Client: The target is a SigE family RNA polymerase sigma factor: MAGDADFSEYVAARWPGLVRSAVLLGCTRPEAEDLVQTTLERCLVKWGKVREADDRDAYVHRVLINVFISARRRRWTGEKPVSDPPERASRDETAGVDDTDAMMRALDRLGTDQRTAVVLRYYAHLTDPQIASVLGVAIGTVKSRLSRAVKVLAEDPGLAELRGTR

The starting antibody Fv, numbered sequentially along each chain, is: VH: EVQLLESGGGLVQPGGSLRLSCAASGFTFSSYYMSWVRQAPGKGLEWVSTIRSGSGSTYYADSVQGRFTISRDNSKNTLYLQMNSLRAEDTAVYYCAKEDYWTAPFGMDYWGQGTLVTVSS VL: QSVLTQPPSASGTPGQRVTISCSGSSSNIRLFIFSWYQQLPGTAPKLLIYSHSNRASGVPDRFSGSKSGTSASLAISGLRSEDEADYYCQGFNLSSNAQVFGGGTKLTVL

Backbone model:
């Protein structure tokens, strides 16, 4: 690639990773695919800026997270509070995604705020100040959420087993 | 084991209406985008419409916009196409197709056998 | 409003390589993600290539797809008589979510 890939080539190459990020945030598979479609529609509108960003993948992941946060706020204002438990992607269609399954189980042990912080830090590659800005919280809150989340994840037997089996 | 079975085709006069159905089995229907694609006799393929799995957002070819409505009933694993104000150029075999954006992004990986719609006076 | 153009026919002899082109006439073609379909006589289409260059499950590696600038290509190497079929490119338009098929190419194996 001559360092000037067009948008369609970027999307074709990154689609699986973006969908995985959305699933890690707690989306069901249909939600994840729609979220990523919306994310890419927004990135297309601003593709000149996105293409010139220091890290295009980080930029696109930040848009994904913002779309996710916005979608969760609309559910609270537009739907009944007891609806829709976060489901993994269909068990039948994801049987071959072993690493994602283990990570999803570990992330399910986190509260929503901790989970979102982990995804923003380790998958969207945001710094603590950037996470604070995106979430509208103090940097100290980000640090405490990450610290608690890392402790829970480090103690998870499913992730320890996966690391050992390489 | 994936099956898509179209039905509801037939002969209809110009200006008439028809509703196509596509019964799905062998996969979790609610997880997949679904499309209608048509092929006039002796001609090429033409995309007609797509419906998303999550949001239910719908998209239409310009040639059918405002006349056709795609819908789905996930409790019945059934895709629908309501066709109104039919024209002779709508005569085609109509295929139901599944899009798997997880394993084959931007590809229609399974197709039904098709159902024939003939619009003739 | 993008139209994808394919040659109406192509031919080759067994063992040769054949390339089928798919080109757009609009500046928006750079927003298309391409797939390719094989249609044998009397059957529904079968997915060959998705996302520009990825082979669908069960498709032999002698089929390959690529995209360059404003066009896509399907290449069939080691041509066989069973490859005689109609071939369609399809573009997913990322800006409108509309999908467009090319007019199709009838491949004859001589």
């Amino acid at each position: 690639m001559a360092g000037d890939a067009d948008f369609s080539e970027y999307v074709a190459a990154r689609w699986p990773g973006l969908v995985r990020s959305a699933v890690l945030l707690g989306c069901t598979r249909p939600e994840a695919e729609d979220l990523v479609q919306t994310t890419l529609e927004r990135c297309l509108v601003k593709w000149g800026k996105v293409r010139e960003a220091d890290d295009r993948d980080a930029y696109v992941h930040r848009v994904l997270i913002n779309v996710f946060i916005s979608a969760r706020r609309r559910r609270w204002t537009g739907e009944k509070p007891v609806s829709d438990p976060p489901e993994r992607a269909s068990r039948d269609e994801t049987a071959g995604v072993d690493d994602t399954d283990a990570m999803m189980r570990a992330l399910d042990r986190l509260g929503t705020d901790q989970r979102t912080a982990v995804v923003l830090r380790y998958y969207a590659h945001l710094t603590d100040p950037q996470i604070a800005s995106v979430l509208g919280v103090a940097i100290g809150t980000v640090k405490s959420r990450l610290s608690r989340a890392v402790k829970v994840l480090a103690e998870d037997p499913g992730l320890a087993e996966l690391r050992g089996t390489r | 084991e994936v099956q898509l079975l179209e039905s509801g085709g037939g002969l209809v006069q110009p200006g008439g209406s028809l509703r196509l159905s596509c019964a799905a089995s062998g996969f979790t229907f609610s997880s997949y985008y679904m499309s209608w694609v048509r092929q006039a006799p002796g001609k090429g393929l033409e995309w007609v419409s797509t419906i998303r799995s999550g949001s239910g957002s719908t998209y239409y070819a310009d040639s059918v916009q405002g006349r056709f409505t795609i819908s789905r009933d996930n409790s019945k694993n059934t895709l629908y196409l309501q066709m109104n104000s039919l024209r002779a150029e709508d005569t085609a075999v109509y295929y139901c197709a599944k899009e798997d954006y997880w394993t084959a992004p931007f590809g229609m990986d399974y197709w039904g056998q098709g159902t024939l719609v003939t619009v003739s006076s | 409003q993008s139209v994808l153009t394919q040659p109406p026919s192509a031919s080759g002899t067994p063992g040769q390589r054949v390339t089928i082109s798919c080109s757009g006439s609009s500046s928006n073609i750079r927003l298309f993600i391409f797939s390719w379909y094989q249609q044998l006589p009397g059957t529904a289409p079968k997915l060959l290539i998705y996302s520009h260059s990825n082979r669908a499950s069960g498709v032999p590696d002698r089929f390959s797809g690529s995209k360059s600038g404003t066009s896509a290509s399907l290449a069939i190497s080691g041509l066989r008589s069973e490859d005689e079929a109609d071939y369609y490119c399809q573009g997913f338009n990322l800006s409108s979510n509309a999908q467009v098929f090319g007019g199709g190419t009838k491949l004859t194996v001589l």

Consultant: Every structure and binding outcome here is a prediction from a modeled interface, not a measurement.

Client: What happens with VH S53V/W102Y plus VL I33F/F34Y?

Consultant: It ranks far worse than the start, which stays the best design so far. Originally, VH W102 in CDR-H3 lies against target V19, V23, R29 and V97, and VL I33 in CDR-L1 against target S8 and V11. Shrinking one and enlarging the other may spoil both fits, but the mutant has no reliable pose to confirm that.

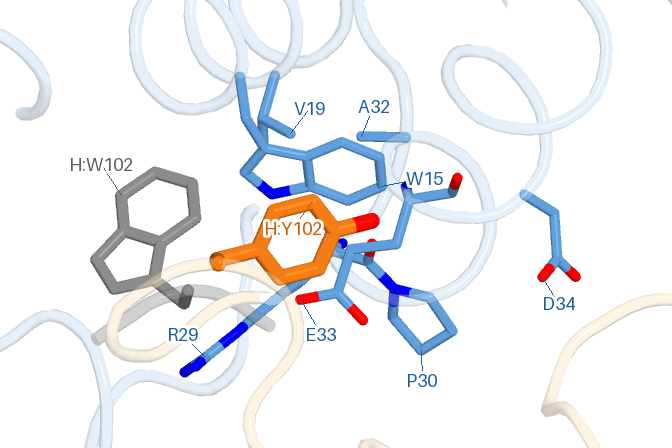
VH W102Y overlaid on the earlier pose near target W15, V19 and R29, with the old side chain gray, the new one orange and target residues blue. In every panel, a dashed line is a polar contact in that particular model; only those that persist from model to model count as bonds in the text.

Client: How about VL L31P/F32I?

Consultant: The pair is predicted to impair binding severely. VL L31 normally contacts target F7 and L44, while the VL F32 backbone hydrogen-bonds to target S8. Proline restricts the backbone and could distort this CDR-L1 stretch, though the mutant cannot be placed with confidence.

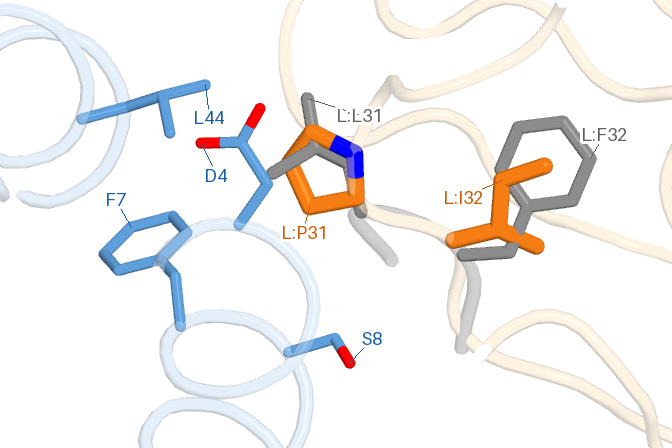
VL L31P/F32I beside target F7, S8 and L44.

Client: And VH S31D/W102E?

Consultant: That ranks worse. VH D31 settles against target P30, and VH E102 forms a salt bridge with target R29. However, the tryptophan's contacts with target V19, V23 and V97 vanish, along with its backbone hydrogen bond to target E33. In this mutant, a charge pair seems a poor trade for covering that hydrophobic patch.

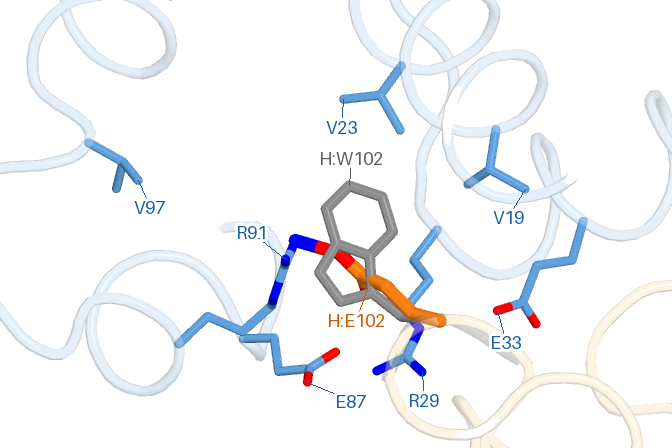
VH W102E with target V19, V23, R29 and V97.

Client: What does VH S53Y/Y59D do?

Consultant: It underperforms badly in silico, leaving no dependable pose. Both changes lie in CDR-H2, where VH S53 only grazes target P30 and E33 and VH Y59 makes no lasting contact, so the old contacts explain little. Tyrosine may be too bulky at VH 53, or the aspartate may unsettle the loop.

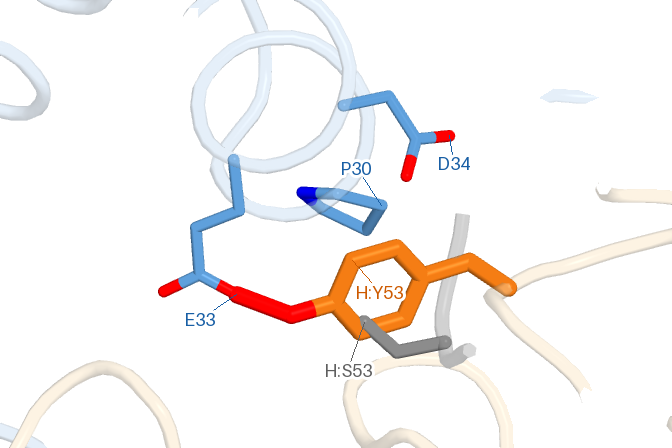
VH S53Y near target P30, E33 and D34.

Client: What about VH Y32Q/R52L with VL L31S/H52Y?

Consultant: This mutant ranks far worse. All four original residues touch the target: VH Y32 meets R29 and E93, VH R52 meets Q37 and salt-bridges E41, VL L31 covers F7 and L44, and VL H52 hydrogen-bonds to the S8 backbone. Without a credible new pose, I cannot say which change matters most.

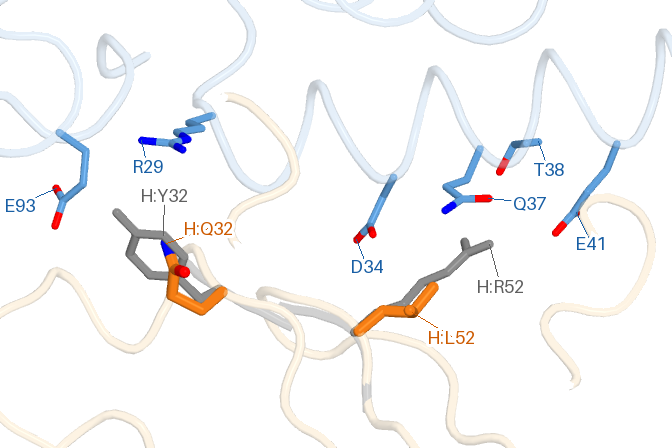
VH Y32Q/R52L superimposed on the earlier pose, with target R29, Q37, E41 and E93.

Client: How does VH T103Y with VL L94I fare?

Consultant: It underperforms in silico. VH T103 has no regular partner, whereas the tyrosine rests on target E93 and hydrogen-bonds to the backbone of target E93 and T94. VH S53 also settles onto target P30. In CDR-L3, VL I94 touches target F7, S8 and V11 just as leucine does. The contacts do not explain the drop, and gaining some is evidently no guarantee of a better rank.

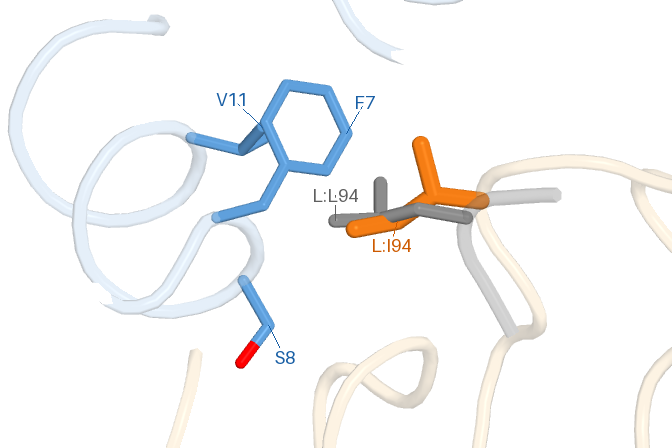
VL L94I against target F7, S8 and V11.

Client: Suppose we take VH Y32R/Y33F/R52D and VL S51E?

Consultant: Those are predicted to impair binding greatly. VH Y33F removes the hydroxyl that can bond to target D34. VH R32 would face target R29, and VH D52 would face target E41, so like charges may repel. That is inferred from the starting structure, since the mutant's placement is uncertain.

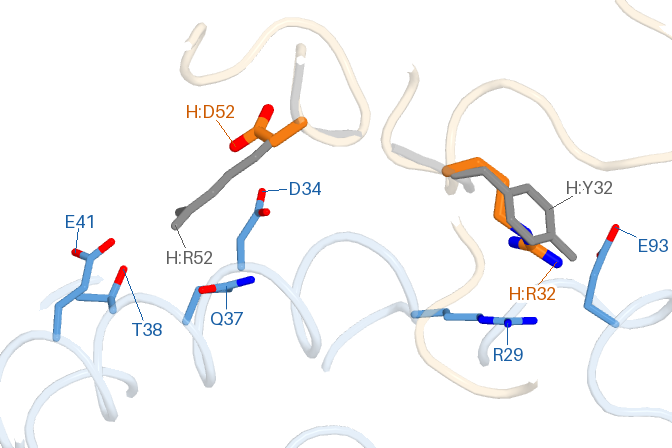
VH Y32R/R52D laid over the earlier pose, with target R29, D34, E41 and E93.

Client: What comes of VH S31F/Y32D?

Consultant: It ranks about the same, so the start remains the best design so far. In CDR-H1, VH Y32 gives up its packing against target R29 and E93 and its hydrogen bond to E93. In return, VH D32 salt-bridges target R29, and VH F31 leans on that arginine. The two new residues may together make up for the tyrosine.

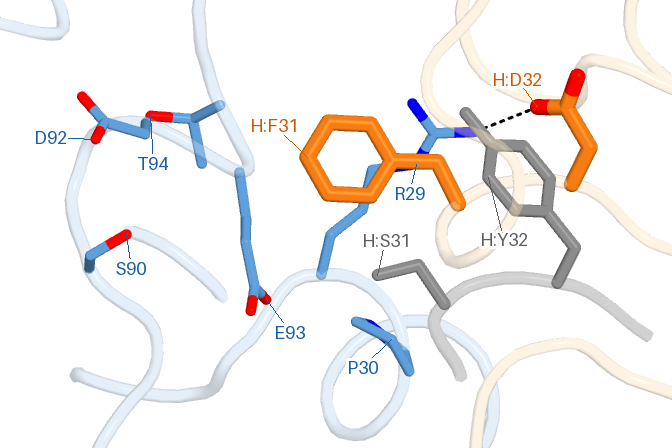
VH S31F/Y32D near target R29, P30 and E93.

Client: And VL R30H/F92Y?

Consultant: This pair ranks better and becomes the best design so far, so both changes carry forward. VL H30 keeps the backbone hydrogen bond to target S8 but loses the arginine's contact with target D6. VL Y92, like the phenylalanine before it, only brushes target Q37. No new contact accounts for the gain, and neither change can be credited alone.

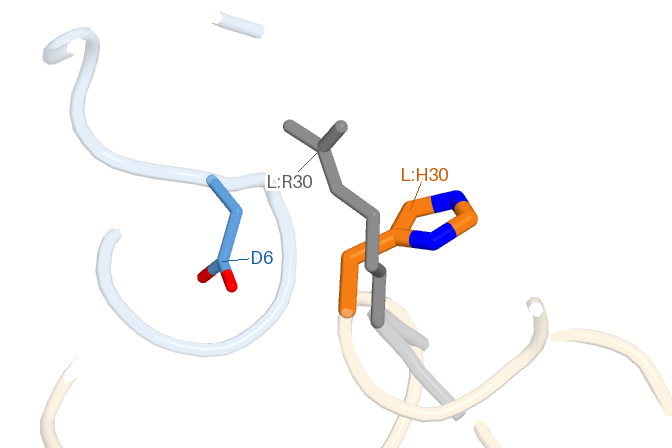
VL R30H beside target D6.

Client: What about VH R52S/W102Y/F106V with VL H30T?

Consultant: It ranks far worse than the best design so far. In that design, VH R52 rests on target Q37, VH W102 on target V19, V23 and R29, and VH F106 on target V11 and W15. All three become smaller, which could leave gaps along the target's helices, although there is no trustworthy pose to show it.

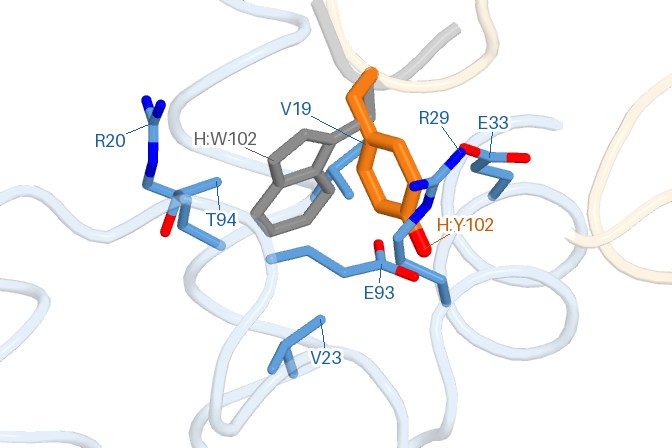
VH W102Y placed on the earlier pose, with target V19, V23 and R29.

Client: How does VH Y33R/W102E/A104G with VL F32L compare?

Consultant: It comes out roughly level in silico and is not kept. VH E102 loses the tryptophan's packing and just skims target P16, while VL L32 only grazes target S8. VH D100 loses its salt bridge to target R29, and VH Y101 packs against R29 instead of target W15. Meanwhile, VH R33 trades the tyrosine's bond to target D34 for a salt bridge with target E33 and a hydrogen bond to Q37, and VH R52 pairs with D34. These new charge pairs on an acidic helix may offset the losses.

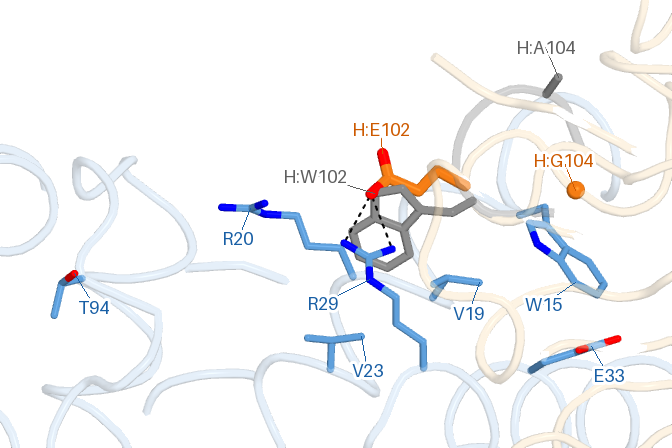
VH W102E/A104G with target W15, V19, V23 and R29.

Client: What happens with VH S53L and VL H30Y/I33L/S95M?

Consultant: The set is predicted to impair binding sharply, and no reliable pose emerges. Beforehand, VL I33 fits against target S8, V11 and A12, and the VL H30 backbone bonds to S8. VH S53 lightly touches target P30 and E33, as VL S95 does target L44. Larger side chains may crowd these spots, or leucine may be the wrong shape at VL 33.

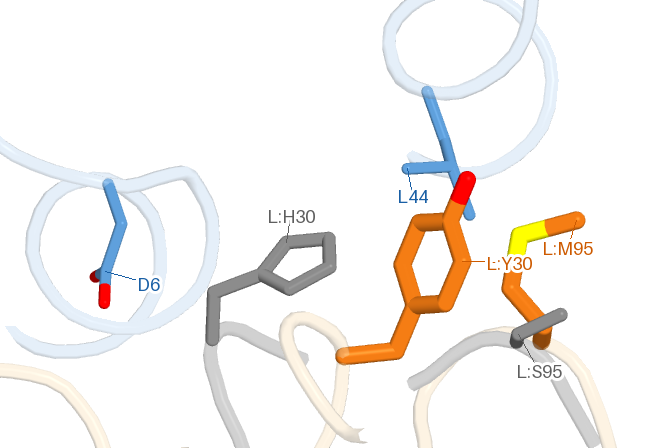
VL H30Y/S95M overlaid on the earlier pose near target D6 and L44.

Client: And VH Y32H/S53R/Y101P with VL L94I?

Consultant: That underperforms heavily in silico. VH Y101 ordinarily lies against target W15 and E33, with a backbone hydrogen bond to W15. Proline removes both the aromatic ring and the backbone NH, so it could disrupt CDR-H3. But the mutant also alters VH Y32, a partner of target R29, and enlarges VH 53. With its placement unresolved, the causes cannot be separated.

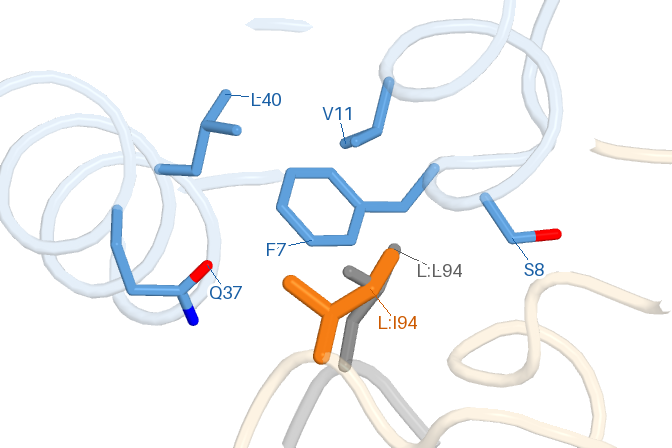
VL L94I among target F7, S8, V11, Q37 and L40.

Client: What does VH S31D/S53A with VL F32L/N97K do?

Consultant: It is predicted to improve binding, and all four changes join the best design so far. VL N97 only brushes target Q37, whereas VL K97 hydrogen-bonds to it and reaches target E41 to form a salt bridge. VL Y92 also gains a hydrogen bond to Q37. VL L32 keeps the backbone bond to target S8, while VH D31 and A53 touch the target only lightly. A long, positive side chain meeting E41 is a plausible reason for the gain, though no mutant isolates it.

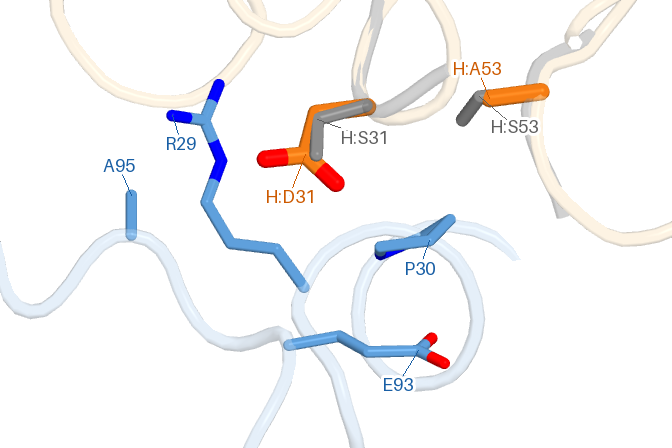
VH S31D/S53A near target R29 and P30, with the old binder laid onto the new pose.

Client: How about VH D31S/W102Y with VL H30R/Y92F?

Consultant: It ranks worse. Three changes restore starting residues, and of these, VL F92 loses the hydrogen bond to target Q37. VH Y102 still meets target V19 and R29 but no longer covers V23. Either loss could contribute, as could the other reversions.

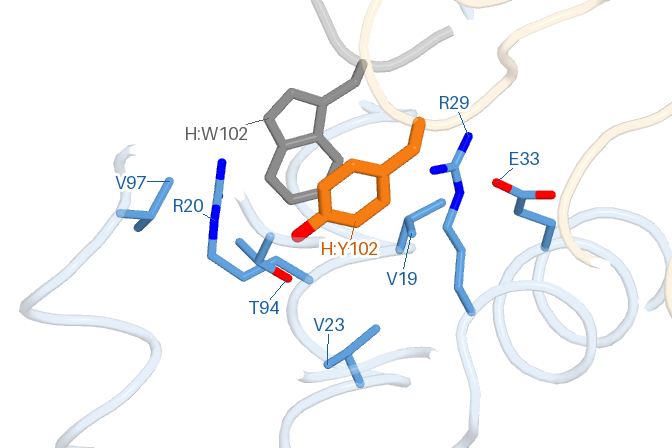
VH W102Y beside target V19, V23 and R29.

Client: Which design is best overall?

Consultant: The one carrying VH S31D/S53A and VL R30H/F32L/F92Y/N97K. It ranks better than the start, and its interface is predicted with moderate confidence. Its sequence is: VH: EVQLLESGGGLVQPGGSLRLSCAASGFTFSDYYMSWVRQAPGKGLEWVSTIRAGSGSTYYADSVQGRFTISRDNSKNTLYLQMNSLRAEDTAVYYCAKEDYWTAPFGMDYWGQGTLVTVSS VL: QSVLTQPPSASGTPGQRVTISCSGSSSNIHLLIFSWYQQLPGTAPKLLIYSHSNRASGVPDRFSGSKSGTSASLAISGLRSEDEADYYCQGYNLSSKAQVFGGGTKLTVL

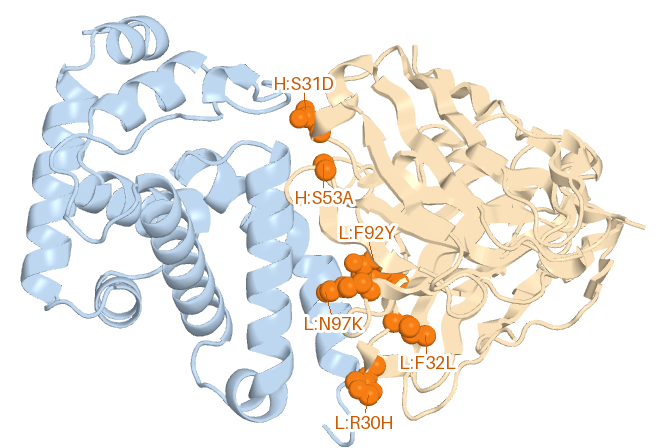
The whole final complex, with the target pale blue, the binder pale orange and side chains that differ from the start as orange spheres.

Client: So what does this target want from a binder?

Consultant: The predictions favor large aromatics in CDR-H3: VH W102 over target V19, V23 and R29, and VH Y101 and F106 around target W15. They also favor keeping aliphatic VL L31, I33 and L94 against the surface formed by target F7, S8, V11 and L44. Target S8 takes hydrogen bonds from the CDR-L1 backbone, and VL 32 can supply one as either phenylalanine or leucine.

On the polar side, the favored design meets target R29 with VH D100 and Y32, and target D34 with VH Y33 and the CDR-H2 backbone. Around target Q37 and E41 it places hydrogen-bond donors and positive charge, through VH R52 and VL Y92 and K97.

The predictions lean against anything larger than serine or alanine at VH 53, proline at VL 31 or VH 101, isoleucine at VL 94, and replacing VH R52. They also disfavor giving up VH W102 without compensating contacts elsewhere. Every mutant combines several changes, so these preferences for single positions remain inferences.